A tyrosine on a loop of the target, a DUF4087 domain-containing protein from Alphaproteobacteria, lay against three hydrophobic side chains of a 75-residue minibinder.

Target sequence: MMIRIAILFAAALGTAAHAETRCGWIDNPTPANWWLVDADGEWTIGMQGGYQAPGMDNMPDFSAGEWVETNGYYGYGCACMNVSTDAASMRITRIRSARSLPLRQCRNDRALPRR

Starting binder: QSYEEELREMLQAFYEDFKGLLPPSRRLVVRWLVRMLKRKGFRPEDVIELAKEVKEEKEEDREEYVRLLREFLSR

Computed backbone of the complex, before any changes:
């Protein structure tokens, strides 16, 4: 009965293979170039003519939410994403889902770059 | 600005970006364009009709643009 608690604690430590929630600035400053900027840094989602994360089709139309247009239709917003990552390459390796957030959630987060 | 005028401007602007892209990025840009067009209430038949009229010297690039638009509009 008490020993089962230790097993549950060890199982919680084995979450590295699962999707994780990351929130921050979602950047699309130029065509086909996408990043998520969170407390851990700048995560590459897609680069023009190069890497494209599996699951990019799961991203919503961020311009329907609070979106700052910095270059025509391109710009940035605030998002939470359910993703997998590779820290060695700073890449998003899978996008399961994403949602737009109010800009103030990112603006009020002191771990994020000011915008 | 009229329905048709806005649609023509959007299609032309995205086409200028599109033609400078390699194939994987082309799909991504068109997918996002279609989601934006659907949200704004543009009808698929009008999108295709006006996409065939974007200014272009290379028929192949316009044909690919129209093909991808059809693909994503059907989803």

That tyrosine was target Y73, met by binder M10 and F14 from helix 1 and M36 from helix 2. The rest of the site was mostly loops, with the acidic target residues D57 and D61 facing binder arginines. Nothing was measured in a laboratory: every structure and outcome here was computed.

Each variant carried one mutation in the binder and was compared with the parent, the best design up to that point. Only a predicted improvement replaced the parent.

## Variant 1: D17Y

Binder D17, in helix 1, rested against target P31 and hydrogen-bonded to target Y74. With D17Y, the binder was predicted to hold the target more loosely. The variant had no reliable placement, so its contacts were unknown. Tyrosine is neutral and much larger than aspartate, and this spot may have needed a compact, charged hydrogen-bond acceptor.

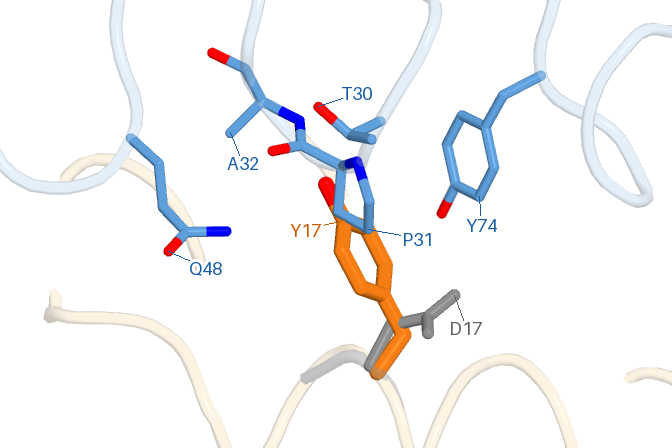
D17Y overlaid on the parent's pose near target P31 and Y74, with the old side chain gray, the new one orange and target residues blue. In every panel, a dashed line is a polar contact in that particular model; some don't hold up in repeat predictions, and the text doesn't count them.

## Variant 2: F14V

F14V shortened a helix 1 side chain that lay against target Y73. The binder was expected to bind worse, and no trustworthy pose emerged. Valine probably could not cover the tyrosine as a broad phenyl ring did.

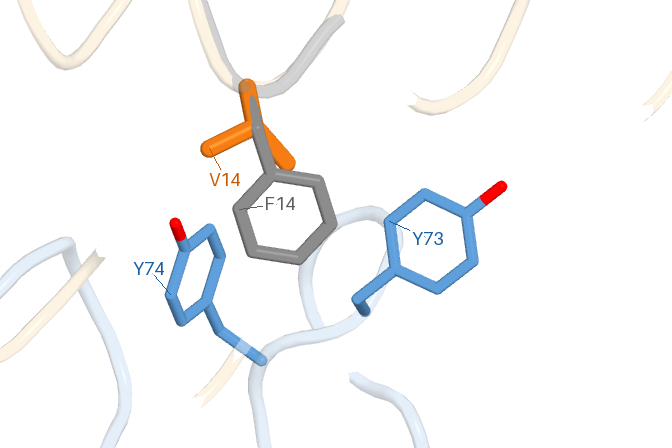
F14V overlaid on the parent's pose, beside target Y73 and Y74.

## Variant 3: L21F

Binder L21, in the loop between helices 1 and 2, touched target P31 and Q48. Introducing L21F lowered predicted binding and left the arrangement of the complex uncertain. Both side chains are hydrophobic, so shape was the likelier problem: a rigid ring may not have fitted where leucine did.

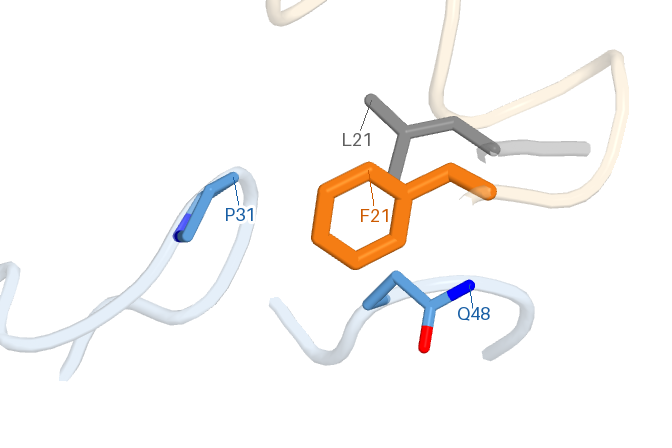
L21F with target P31 and Q48.

## Variant 4: S25T

Early in helix 2, binder S25 hydrogen-bonded to the backbone of target G49. S25T reduced the computed affinity, and no dependable pose was found. Threonine retains the hydroxyl, but its extra methyl group may have crowded this close approach to the target.

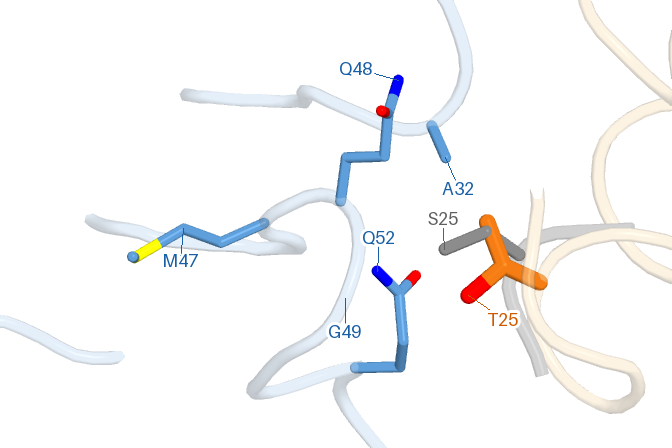
S25T with target Q48, G49 and Q52.

## Variant 5: R39M

Binder R39, late in helix 2, lay against target D61 and A64, forming a salt bridge with D61 and a hydrogen bond with target S63. With R39M, modelled binding was looser. The new contacts could not be assigned reliably. A long, flexible side chain without arginine's charged tip may have suited this polar patch poorly.

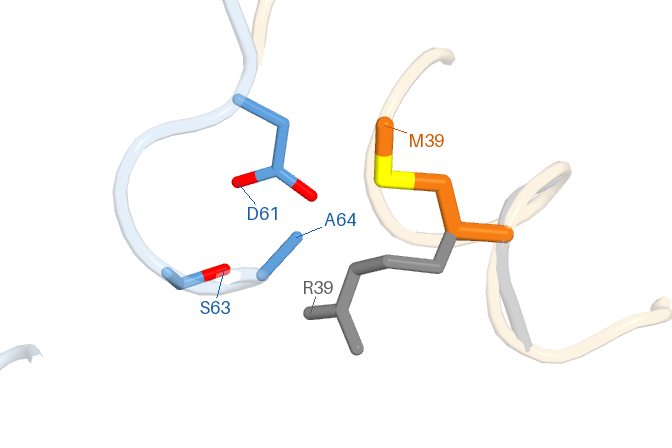
R39M overlaid on the parent's pose, near target D61, S63 and A64.

## Variant 6: R39Q

R39Q put a neutral amide where the same arginine had met target D61, S63 and A64. This variant was also predicted to bind worse, again without a convincing pose. Polarity alone was apparently insufficient, perhaps because glutamine's flexible chain did not hold its amide in a useful place.

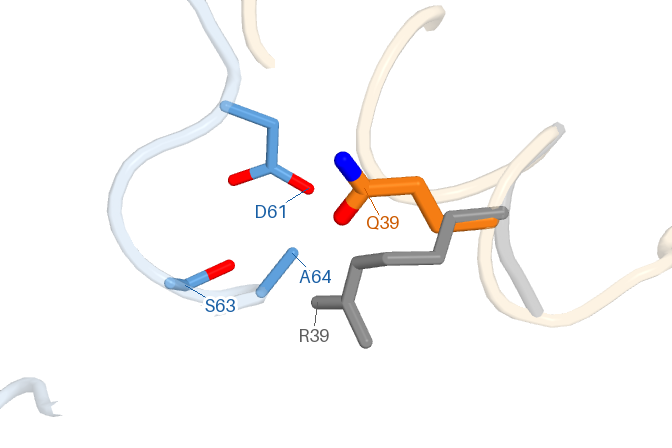
R39Q overlaid on the parent's pose, near target D61, S63 and A64.

## Variant 7: R39H

R39H offered target D61, S63 and A64 a compact polar ring in place of arginine. The mutation left predicted binding about intact, and the parent stayed. Binder H39 touched only target A64, while binder L28 gained contact with target Q52. The salt bridge thus appeared dispensable, although the contacts did not explain why histidine was tolerated when methionine and glutamine were not.

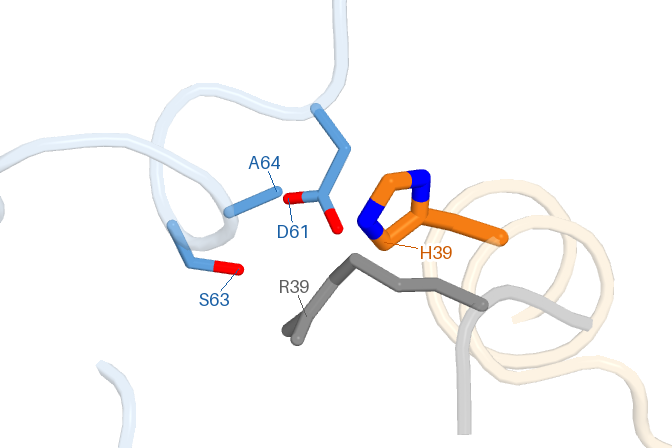
R39H with target D61, S63 and A64.

## Variant 8: F14H

F14H changed the helix 1 ring that leaned on target Y73. It lowered the expected affinity, and the binder could not be placed with confidence. Histidine is aromatic but smaller and more polar than phenylalanine. Together with F14V, this suggested that the position needed both size and hydrophobicity.

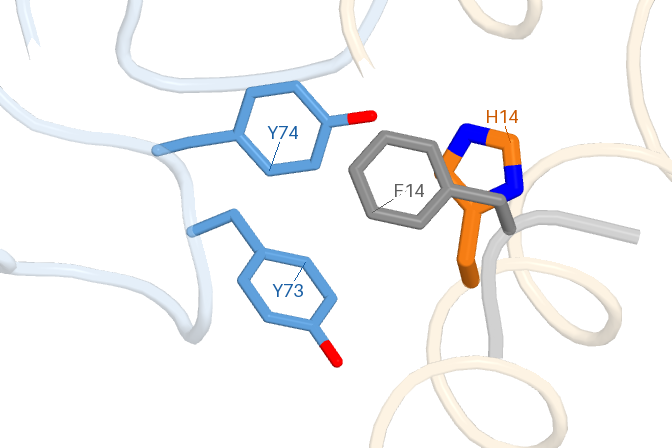
F14H with target Y73 and Y74.

## Variant 9: L28V

Binder L28, in helix 2, nestled against target A32 and M56. With L28V, the binder was predicted to bind far more tightly. V28 touched target A32 and Q52, and the backbone hydrogen bond from binder P24 to target Q52 disappeared. The shorter side chain may have let the helix settle more comfortably against the target. This variant became the parent.

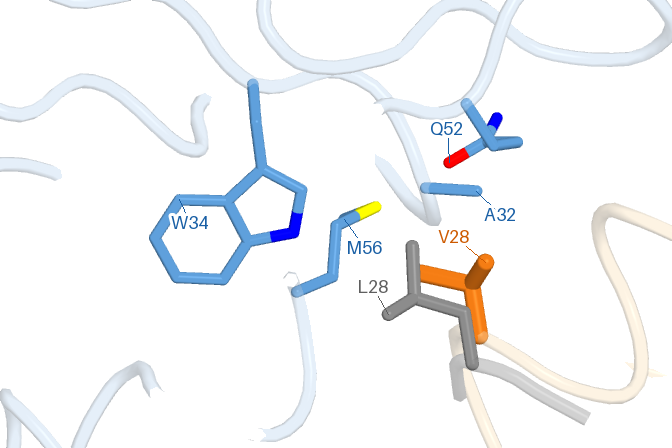
L28V with target A32, W34, Q52 and M56.

## Variant 10: D17N

In the new parent, binder D17 touched target P31 and Y74 and still hydrogen-bonded to the latter. D17N was expected to make binding far worse, and it yielded no reliable pose. Asparagine is nearly the size of aspartate, which pointed to the carboxylate itself, a stronger hydrogen-bond acceptor than an amide, as the important feature.

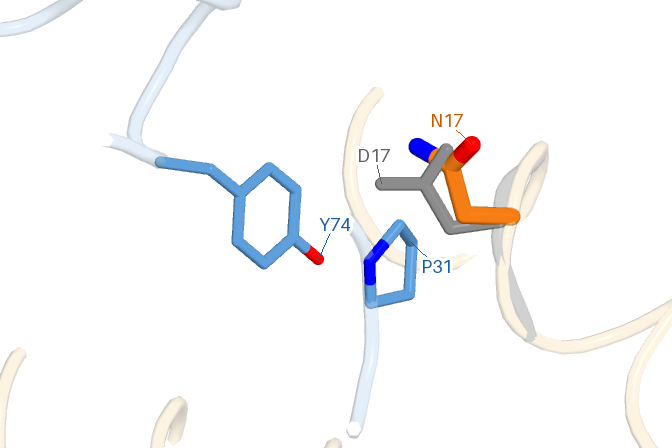
D17N overlaid on the parent's pose, beside target P31 and Y74.

## Variant 11: A13G

Binder A13, in helix 1, only grazed target Y73. Introducing A13G lowered modelled binding. Glycine made no persistent contact, and binder D17, S25 and W32 lost their packing against target Y74, Q48 and D61, respectively, although binder R31 gained hydrogen bonds to the backbone of target D57 and M59. Glycine favors helices much less than alanine and may have loosened the support for nearby contacts.

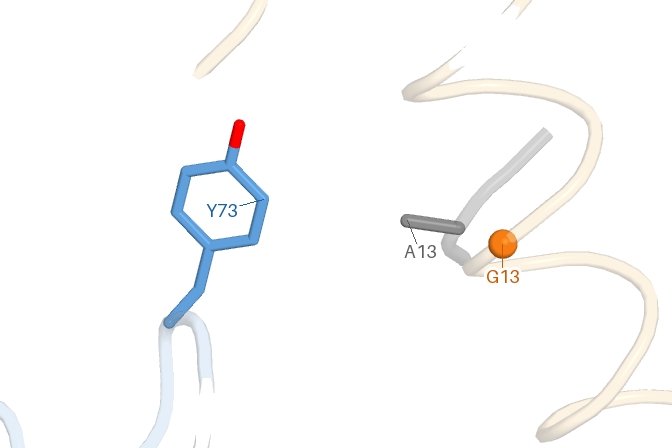
A13G with target Y73.

## Variant 12: L22D

Binder L22, in the connecting loop, made only glancing contact with target G49. L22D greatly raised the predicted affinity. D22 sat against G49 and hydrogen-bonded to its backbone, while binder S25 lost its own bond there and its contact with target Q48. Binder W32 left target W34 for Y73 and Y74 and gained a hydrogen bond to target D61.

Unlike leucine, aspartate can accept a hydrogen bond from a backbone amide, which plausibly helped, though the wider rearrangement may also have contributed. L22D was carried forward with L28V.

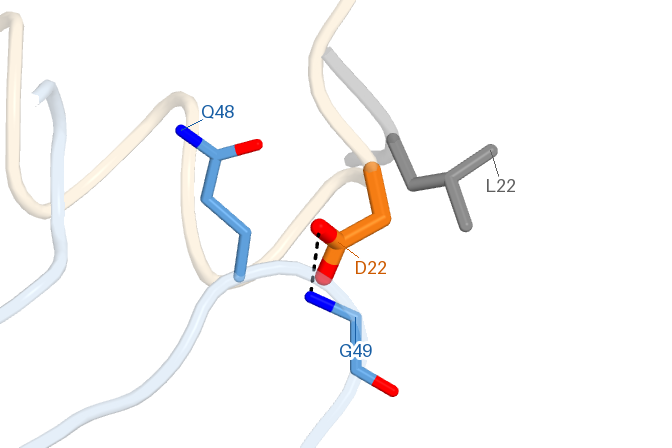
L22D with target Q48 and G49.

## Variant 13: D17F

D17F replaced the aspartate that touched target P31 and hydrogen-bonded to target Y74. Computed binding was far looser. F17 still touched both residues, but the hydrogen bond was gone and the pose shifted. Binder D22 lost its bond to target G49, and binder L21 and V29 lost contact with target P31 and A32, respectively. Hydrophobic contact apparently could not substitute for the carboxylate.

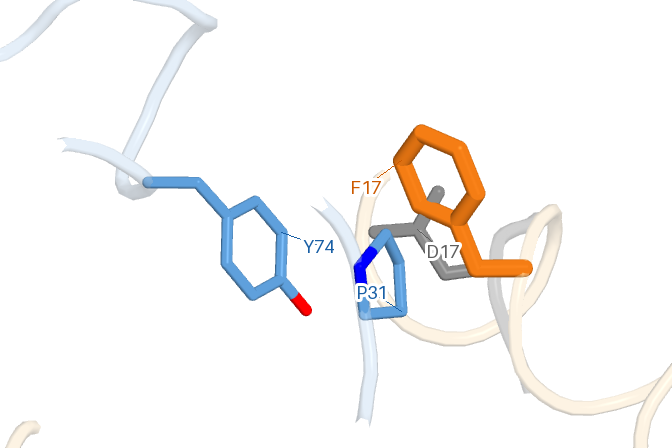
D17F with target P31 and Y74.

## Variant 14: W32Q

Binder W32, midway along helix 2, lay against target Y73 and Y74 and hydrogen-bonded to target D61. With W32Q, the binder was predicted to bind better. Q32 hydrogen-bonded to target N28, while binder R35 gained a bond to the backbone of target M56 and contact with target M59 and P60. Binder L21 lost contact with target P31, and binder R31 lost its bond to the target M56 backbone and its packing against target D57.

A slimmer polar side chain may have suited target N28 while letting binder R35 settle in. W32Q joined the parent.

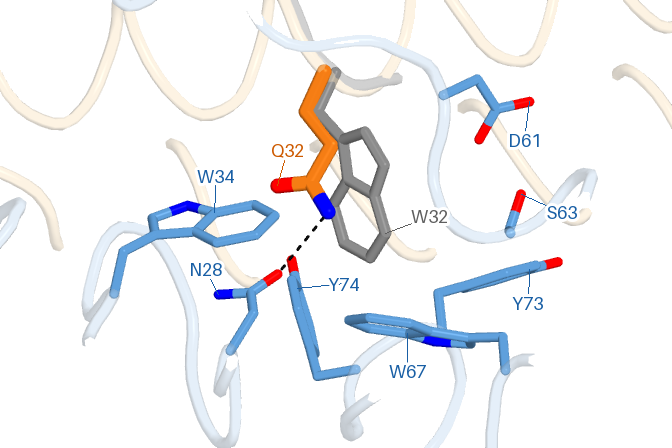
W32Q with target N28, W34, D61, Y73 and Y74.

## Variant 15: D17F with Q32 present

Binder D17 retained its contacts with target P31 and Y74 in this parent. Introducing D17F here sharply lowered predicted binding. The ring again touched both without a hydrogen bond. Binder L21, S25 and R31 regained contacts, while binder D22, V29 and R35 lost some. The same result in two parents strengthened the case for the carboxylate.

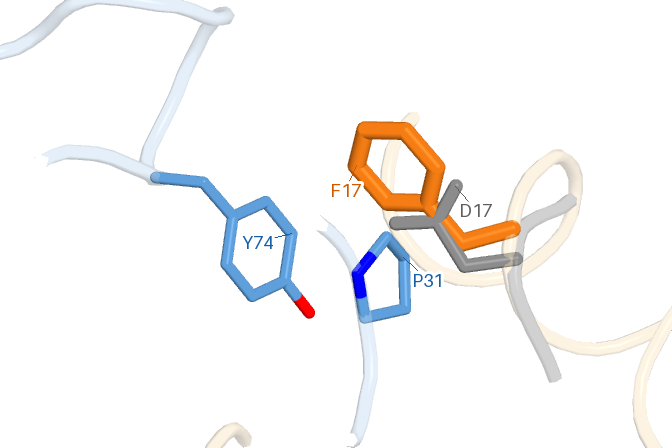
D17F beside target P31 and Y74.

## Variant 16: R75H

R75, the binder's last residue, formed a salt bridge with target D57. R75H kept the computed affinity about the same and was not carried forward. H75 had no lasting target contact, and binder S25 gained a hydrogen bond to target Q52. A salt bridge from a presumably mobile chain end probably contributed little.

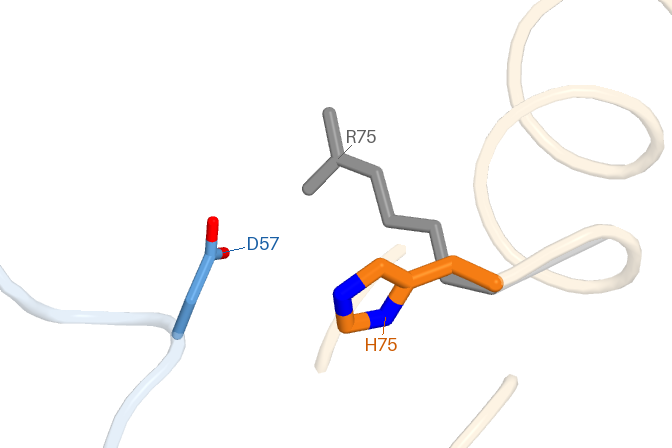
R75H with target D57.

## Variant 17: R39S

R39S greatly shortened the side chain that reached target D61, S63 and A64. The variant was predicted to bind much like the parent, which was retained. S39 hydrogen-bonded to target D61. Binder M36 and L21 gained contact with target D61 and P31, respectively, and binder D22 lost its packing against target G49. As with histidine, a compact polar residue seemed adequate, though the two were tested in different parents.

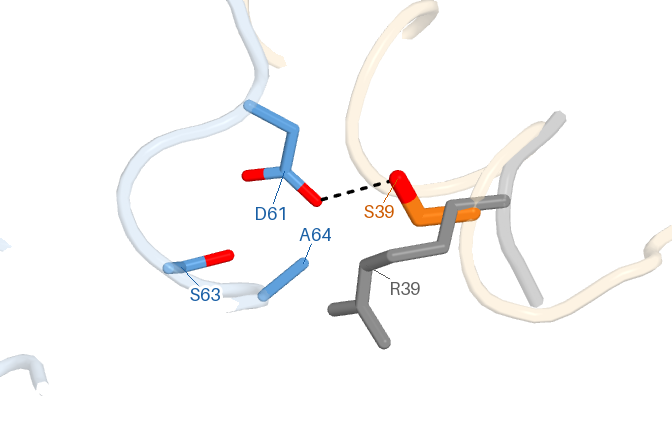
R39S with target D61, S63 and A64.

## Variant 18: R31D

Binder R31, in helix 2, formed a salt bridge with target D57, and R31D reversed its charge. The binder was expected to bind about equally well, so the parent stayed. D31 only brushed target M56 and D57, and binder R35 shifted from target M56, M59 and P60 toward D57. The short aspartate may have stayed distant enough to limit repulsion while R35 compensated.

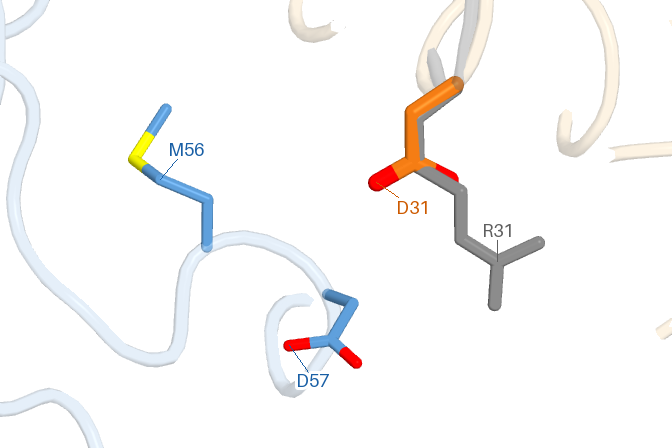
R31D with target M56 and D57.

## The final design and what the target favored

The best design combined L22D, L28V and W32Q. It was predicted to bind far better than the start, with a confidently modelled interface.

Final binder: QSYEEELREMLQAFYEDFKGLDPPSRRVVVRQLVRMLKRKGFRPEDVIELAKEVKEEKEEDREEYVRLLREFLSR

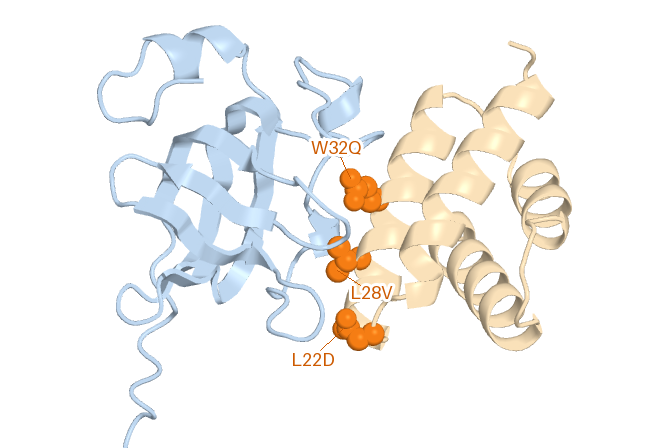
The final complex, with the target pale blue, the binder pale orange and the side chains changed by L22D, L28V and W32Q as orange spheres.

The predictions favored aspartate at binder position 17, against target P31 and Y74, and phenylalanine at 14, against target Y73. Binder M10 and M36 completed the hydrophobic cover of that tyrosine but were never varied. The binder's loop did best with leucine at 21 and an aspartate at 22 to bond with the backbone of target G49. Along helix 2, the preferences were a small hydrophobic valine at 28 and a glutamine at 32 reaching target N28, with the untested binder R35 bonding to the target backbone.

The salt bridges from binder positions 31, 39 and 75 each appeared replaceable, although position 39 accepted histidine or serine and not methionine or glutamine. The predictions argued against glycine at 13, a smaller or more polar residue at 14, extra bulk at 21 or 25 and, most strongly, loss of the carboxylate at 17.